# Reading the interface between a minibinder and a universal stress protein

The target is a universal stress protein from Nocardioides zeae, and its sequence here may represent a single domain.

Target sequence: MNAPVVVLHAPSEAGAAALLSAAHIAREKNSGLVVVATTSGVDDDRSEEVEREVAVGQVTAVIGAPDADVPWTLDLVRPGADAAAMLVGAVEAHEPRLLVIGSRQRSPLGKMLLGRTLQRLLLEVSVPVLVVKAGRPLDDGNV

The binding site consists of an exposed β-strand and the helices and loops around it. A 68-residue minibinder is designed against this surface.

Starting binder: SSNIKVKVLREEESPRHVRVDAELTDLDSPNGESIRVSLIMSKEDYEEFKKKGGNAKALIEKYASLLN

Structure prediction before any mutation:
Amino acid sequence: MNAPVVVLHAPSEAGAAALLSAAHIAREKNSGLVVVATTSGVDDDRSEEVEREVAVGQVTAVIGAPDADVPWTLDLVRPGADAAAMLVGAVEAHEPRLLVIGSRQRSPLGKMLLGRTLQRLLLEVSVPVLVVKAGRPLDDGNV
Amino acid sequence: SSNIKVKVLREEESPRHVRVDAELTDLDSPNGESIRVSLIMSKEDYEEFKKKGGNAKALIEKYASLLN
Repeated sequence: MNAPVVVLHAPSEAGAAALLSAAHIAREKNSGLVVVATTSGVDDDRSEEVEREVAVGQVTAVIGAPDADVPWTLDLVRPGADAAAMLVGAVEAHEPRLLVIGSRQRSPLGKMLLGRTLQRLLLEVSVPVLVVKAGRPLDDGNV
Repeated sequence: SSNIKVKVLREEESPRHVRVDAELTDLDSPNGESIRVSLIMSKEDYEEFKKKGGNAKALIEKYASLLN
């Protein structure tokens, strides 16, 4: 089995750029794509199913439904008290070749581009991480 | 399979990781728009890649053929 590309989904321009980038890489490498998303809340089966449906819809709107070229799946993760540890575990469980995440900041300097959870994830996963900086074509504003 | 220009902007080392910042341009795009990426990996893996004759540009090309 080809090691998949894993991407963290967020409903934002940066998240969409990450999805597009990850899908392109997965197609080029003939690998699978796993989309990791987090739940926002209530520990209840009905709420989780609704969140799953919403996440699938958001991902489908960006990269299309899973197909033979990009056979992606969704992994919905409940982060708990230590979100970084749970995300690291979820990513590593797929044994990926690459983790992709999105950032809106144009600056390559770093820590302000990602929250603490994502910064920890970036340092603790055992695979290369590609951070895609989604810039609007019209500039990201004055620096 | 892609017509992507890779421009390495910088390499930064920390105690355990290397970050390679690059700008990717789709040469087939009439607008010449580019995206920025950062590739972060363990220092050990980066040094192993370089021992095999690699460099920062080749590393980005390996992982960031995103625009075809």

The binder's third strand pairs with the target's, with backbone hydrogen bonds from R36, S38 and I40 to target K133, V131 and V129. Its second helix and tail lie near target I25, K29, L98 and P128.

Every structure here, and every gain, loss or lack of change, is an estimate from computation rather than a measurement. Each design is made from, and compared with, the best so far, called the parent sequence. Residues belong to the binder unless marked as the target's.

## The paired strand and its surroundings

The first design combines D21L and K62A, and predicted affinity falls. In the parent, D21 has no consistent partner, while K62 hydrogen-bonds through the backbone to target K29. The variant cannot be placed reliably on the target. Alanine keeps its backbone groups, so simple removal of that bond is not an evident explanation.

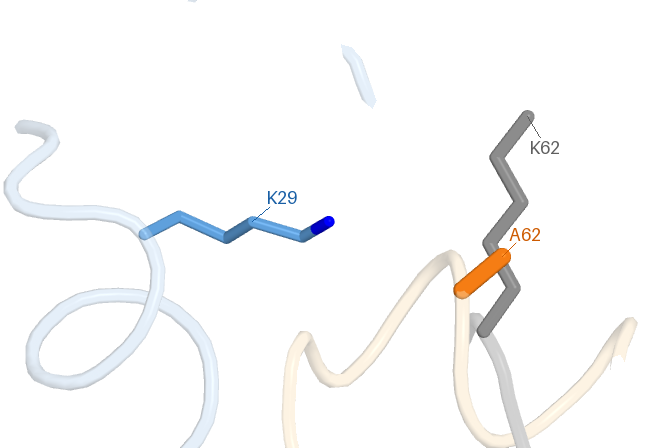
K62A near target K29, with the old side chain gray, the new one orange and target residues blue, as in all the close-ups. Throughout, dashed lines are the polar contacts of just the one model drawn; the discussion ignores those that don't recur across predictions.

R10F, L39F and M41F together are predicted to be damaging. Originally R10 brushes target P108 and L109, L39 rests against target L130, and M41 meets target P128. No dependable binding mode emerges with the phenylalanines. Rigid rings may fit poorly where the two strands meet.

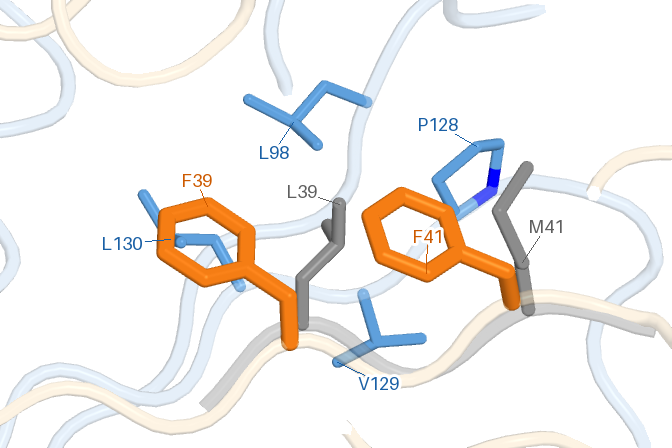
L39F and M41F beside target L98, P128, V129 and L130, with the variant superimposed on the earlier design's pose.

With D21E, I40V and Y63L, the design ranks worse, and its position on the target is uncertain. Parent I40 contacts target L122 as well as pairing with target V129, and Y63 lies against target L98 and P128. Both are replaced by smaller residues, which could loosen the packing. D21 has no regular contact to lose.

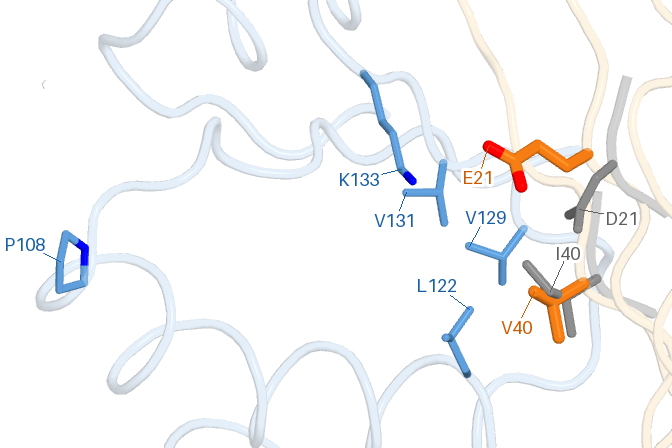
I40V and D21E, shown with target P108, L122, V129, V131 and K133.

The combination R19Q, K43R and L66M greatly outperforms the parent in silico. L66 contacts target I25, whereas M66 reaches both H24 and I25, perhaps because an unbranched, flexible side chain adapts better to the target helix. Position 19 exchanges a faint contact with target G110 for one with M112, and position 43 has no steady partner either way. R36 also gains a hydrogen bond to the backbone of target P108. The credit cannot be divided, and all three mutations enter the parent sequence.

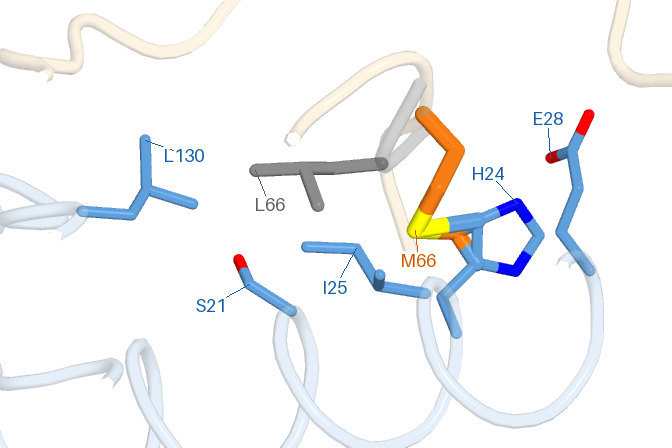
L66M among target S21, H24, I25, E28 and L130.

## The outer strands and the helix end

R10Q, H17L and Q19L are expected to reduce affinity. In the new parent, R10 and H17 hydrogen-bond to the backbones of target L109 and L123, respectively. Q10 loses its contact, and L17 still touches target L123 but has no polar side chain to bond with. L19, like Q19, only grazes target M112. The bond from R36 to target P108 also disappears, and a new salt bridge between D21 and target K133 apparently fails to compensate.

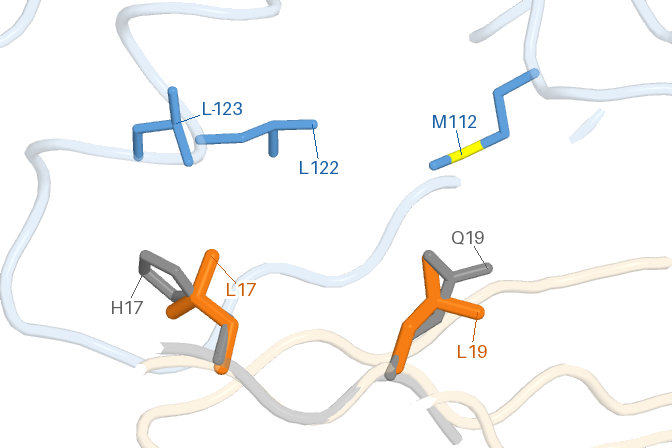
H17L and Q19L near target M112, L122 and L123.

For S1R, A64I and N68D, predicted affinity is about unchanged. Position 1 stays in light contact with target E28. A64 touches target L130, while I64 meets target I25 instead, and position 68 trades packing against target H24 for a weak approach to K29. These look like exchanges with no net benefit, and the parent is kept.

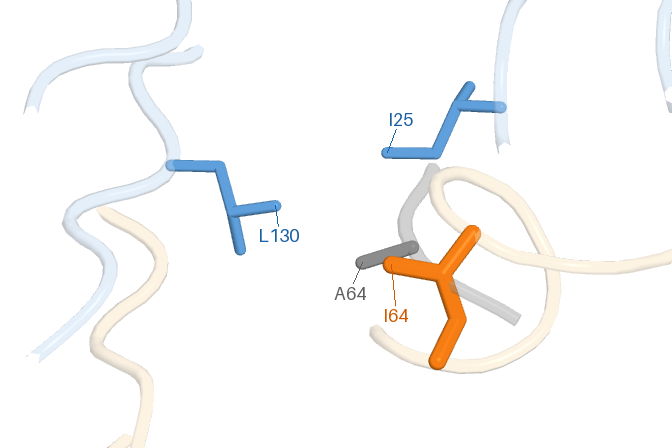
A64I beside target I25 and L130.

Predicted affinity falls sharply with V37A, I40V and K62Q, and no trustworthy complex is obtained. Parent V37 sits against target L130 and V132, a hydrophobic patch that alanine would cover less fully. I40 and K62 make backbone-mediated bonds to target V129 and K29. This is the second decline involving I40V, though again with other mutations present.

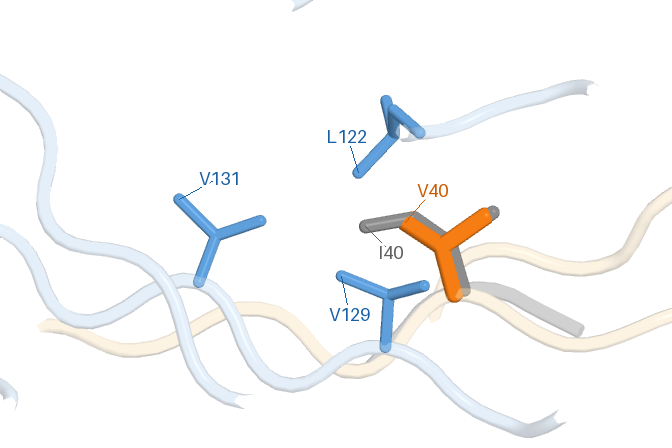
I40V with target L122, V129 and V131.

A design carrying R10V, L39Y and L67T ranks far worse and has no well-defined pose. Valine cannot reproduce the bond from R10 to target L109, and L67 has only a marginal contact with target H24 to give up. Tyrosine, like phenylalanine earlier, may be too bulky for the place L39 occupies against target L130.

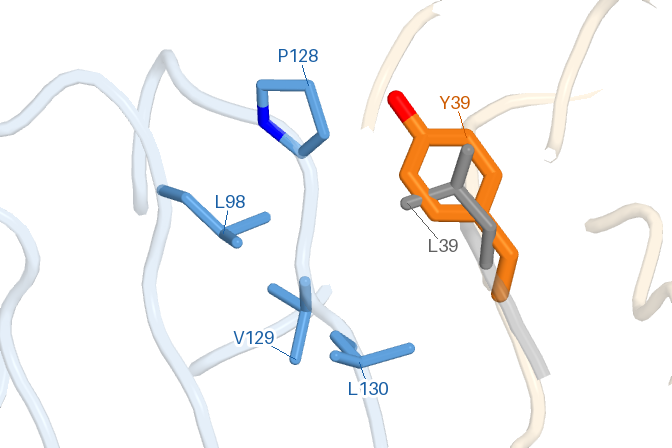
L39Y with target L98, P128, V129 and L130.

R10Q, D21A and E61Q are predicted to be tolerated, with no real gain, so the parent stays. Q10 gives up the hydrogen bond to target L109 and merely brushes that residue. Position 21 remains at the fringe of target K133, and position 61 has no steady contact in either form. The R10 bond thus seems dispensable, which points to H17L or Q19L as the likelier source of the earlier loss with R10Q.

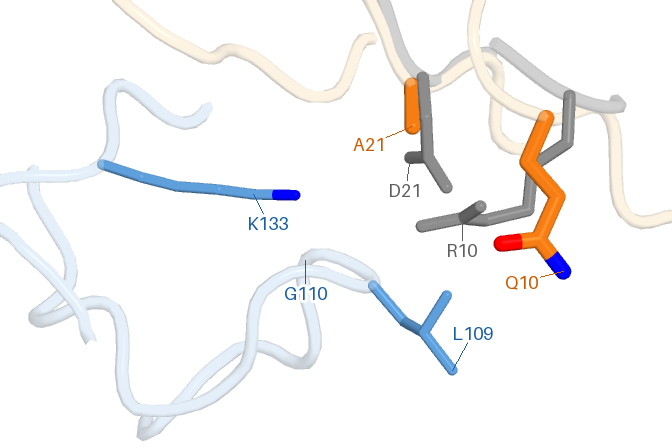
R10Q and D21A near target L109, G110 and K133.

When S34K is paired with S65G, predicted affinity rises. Neither residue at position 34 engages the target consistently. S65 skims target E28, and G65 skims both E28 and K29. So small a difference does not explain the gain, although glycine may allow a backbone turn that suits the end of the binder's helix. Both mutations are carried forward.

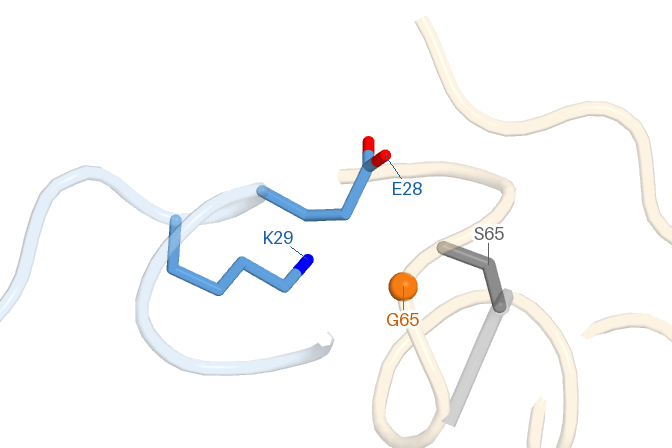
S65G beside target E28 and K29.

## The surface around target P128 and L130

L39I, K62P and L67D are predicted to be severely damaging. In the parent, L39 contacts target L130, and both K62 and L67 form backbone-mediated hydrogen bonds with target K29. The variant has no reliable placement. Proline lacks an amide hydrogen and could distort the helix, while isoleucine branches closer to the backbone than leucine and may pack differently.

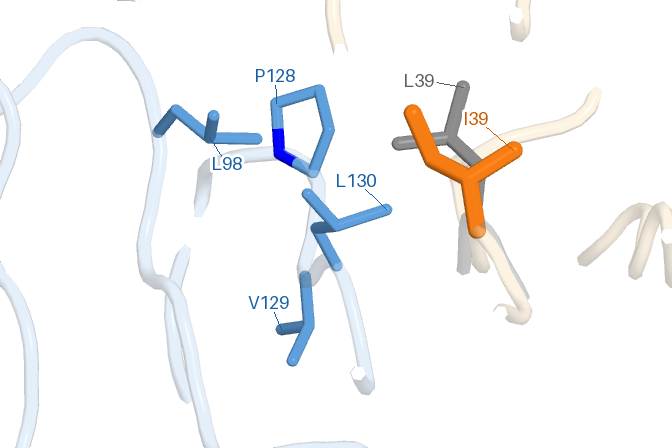
L39I with target L98, P128, V129 and L130.

The design with H17D and M41Y underperforms in silico. H17 both touches target L123 and bonds to its backbone, whereas the shorter, negatively charged D17 makes no lasting contact. Y41 keeps the contact that methionine has with target P128, and R36 gains one with target Q105. The loss at position 17 is the more visible cause, consistent with the decline of the design containing H17L.

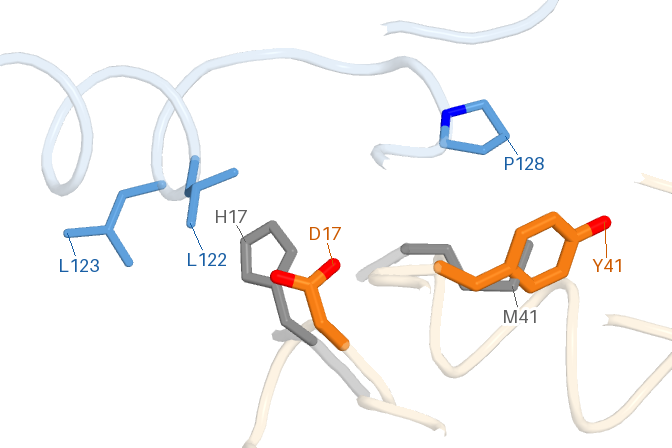
H17D and M41Y with target L122, L123 and P128.

R36K with Y63R is expected to reduce affinity greatly. K36 preserves both the backbone pairing and the packing with target K133. Y63 lies firmly against target L98 and P128, but R63 only grazes these and target I25 and R97. Replacing an aromatic ring with a charged chain on a nonpolar patch, next to a target arginine, probably accounts for much of the loss.

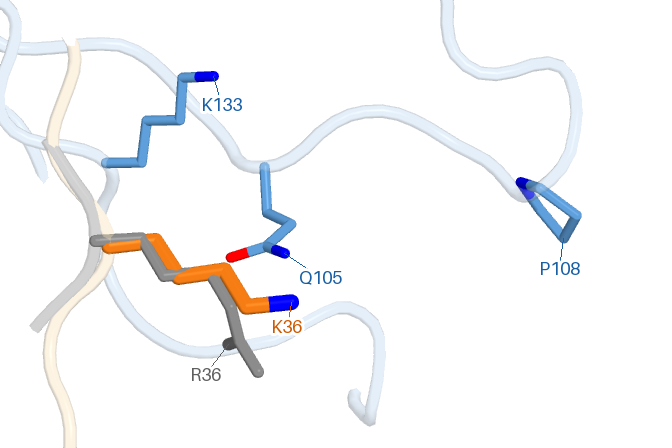
R36K with target Q105, P108 and K133.

Predicted affinity falls for L9Y and G65Q. L9 has no steady partner, and Y9 just reaches target K133. Q65 retains the faint contacts of glycine with target E28 and K29. The contacts do not account for the result, though it fits a backbone preference for glycine at position 65.

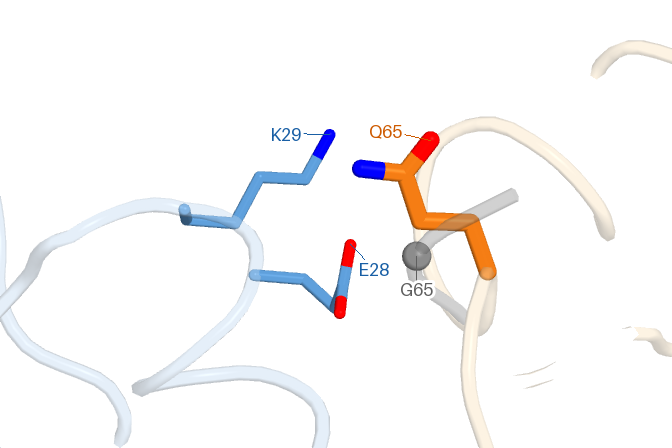
G65Q beside target E28 and K29.

Together, I4R, Y63W and G65A rank much worse. Position 4 stays in loose contact with target H24. W63 keeps target L98 and gains K29 and R97, but loses the contact that tyrosine has with P128. A65 no longer reaches target E28 or K29. The larger ring or the loss of glycine may shift this end of the helix, so aromatic character at position 63 is no guarantee of a fit.

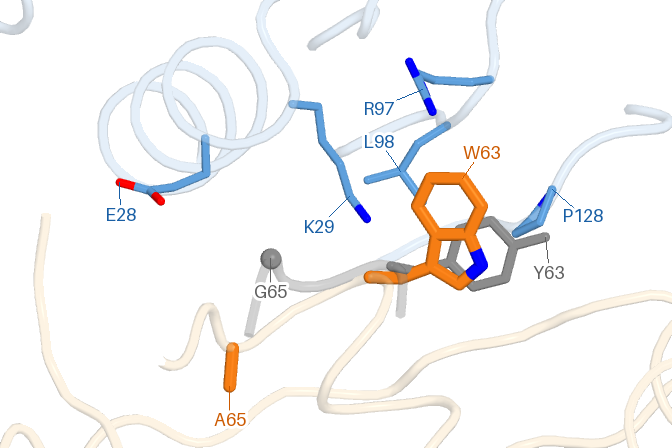
Y63W and G65A with target E28, K29, R97, L98 and P128.

R10M, D21W and V37F bring a steep fall in predicted affinity and leave the binding mode unresolved. In this parent, R10 has no steady contact and D21 only skims target K133, whereas V37 nestles against target L130 and V132. Phenylalanine may overfill that space, just as alanine may underfill it, although the large W21 could also interfere.

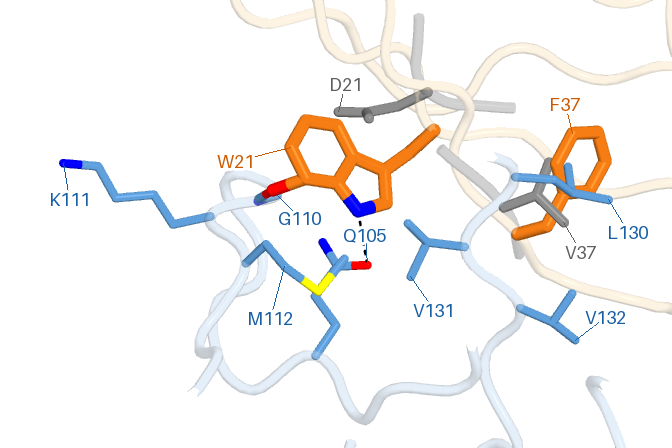
V37F and D21W with target Q105, G110, K111, M112, L130, V131 and V132.

## The termini and the target helix

With S1K, I35Y and G65R, the design underperforms in silico by a wide margin. K1 grazes target E28 as serine does. Y35 loses the light contacts of isoleucine with target S21 and V132, and R65 loses those of glycine with target E28 and K29. The backbone-mediated bond from K62 to target K29 also disappears, suggesting that the helix end has moved.

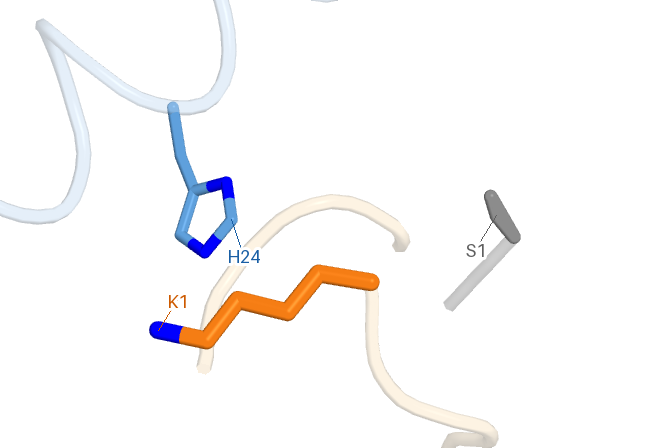
S1K with target H24, the old binder being superimposed on the new pose.

The set R10W, M41W and N68E is predicted to be highly damaging, and no credible pose results. In the parent, R10 lacks a regular partner and N68 lightly touches target K29, while M41 contacts target P128. Tryptophan may be too large there, although Y41 keeps the contact, so a ring as such need not prevent docking.

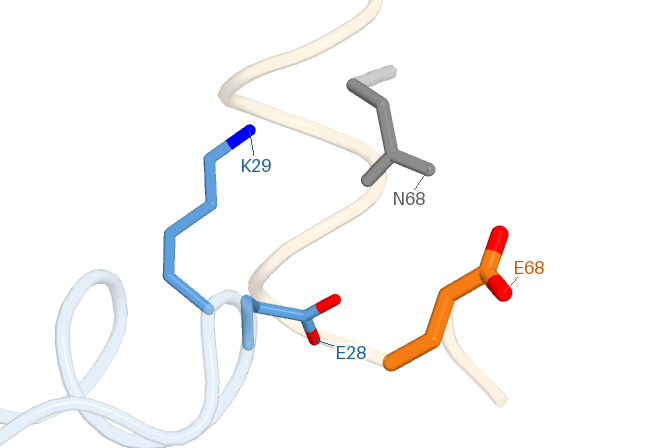
N68E near target E28 and K29, with the variant superimposed on the earlier design's pose.

S42K, K50L and A64Y are predicted to be advantageous. A64 makes only glancing contact with target H24 and I25. Y64 packs against target S21, H24, I25 and L130, hydrogen-bonds to S21, and makes a backbone-mediated bond with H24. Its ring and hydroxyl offer a reach and polarity that I64 lacks, making it the likeliest contributor. K42 adds faint contacts with target V125 and S126, and position 50 remains without a partner. H17 loses its hydrogen bond to target L123, yet the design improves, and all three mutations are kept.

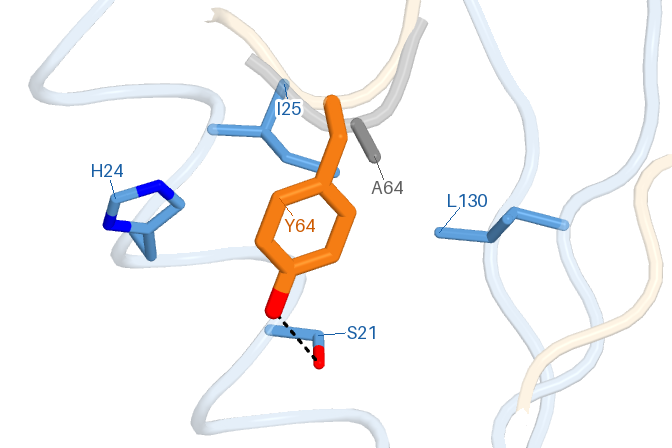
A64Y among target S21, H24, I25 and L130.

## What the target asks of a binder

This last design is the best overall. It carries R19Q, S34K, S42K, K43R, K50L, A64Y, S65G and L66M, ranks far better than the start, and has a confidently predicted interface.

Final binder: SSNIKVKVLREEESPRHVQVDAELTDLDSPNGEKIRVSLIMKREDYEEFLKKGGNAKALIEKYYGMLN

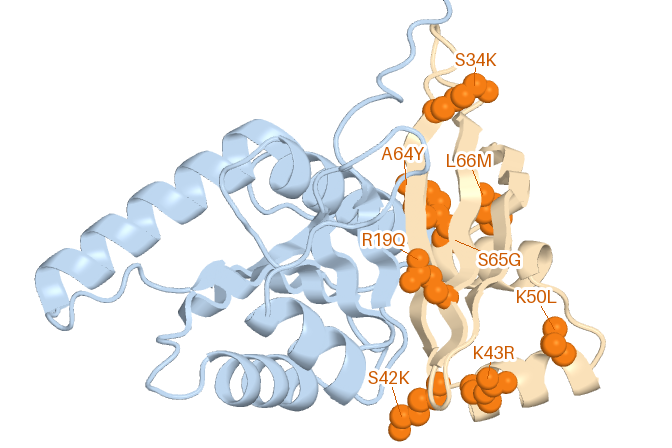
The final complex, with the target pale blue, the binder pale orange and side chains that differ from the start shown as orange spheres.

The predictions favor a strand that pairs through positions 36, 38 and 40 with target K133, V131 and V129, with S38 also hydrogen-bonding to K133. Along it they favor moderately sized hydrophobic side chains: V37 against target L130 and V132, L39 against L130, I40 against L122 and M41 against P128. Nearby, histidine is preferred at position 17, where it contacts target L123.

On the second helix, the predictions favor Y63 over target L98 and P128, Y64 between the target's helix and strand, and the backbone-mediated bond from K62 to target K29. Glycine at position 65 and methionine at 66 both arrive in improved designs, though M66 is not among the final design's main contacts.

The changes to avoid are aromatic residues at 37, 39 or 41, smaller ones at 37 or 40, and replacement of H17, K62, Y63 or G65. Because every mutation is tested alongside others, these preferences remain inferences from combinations.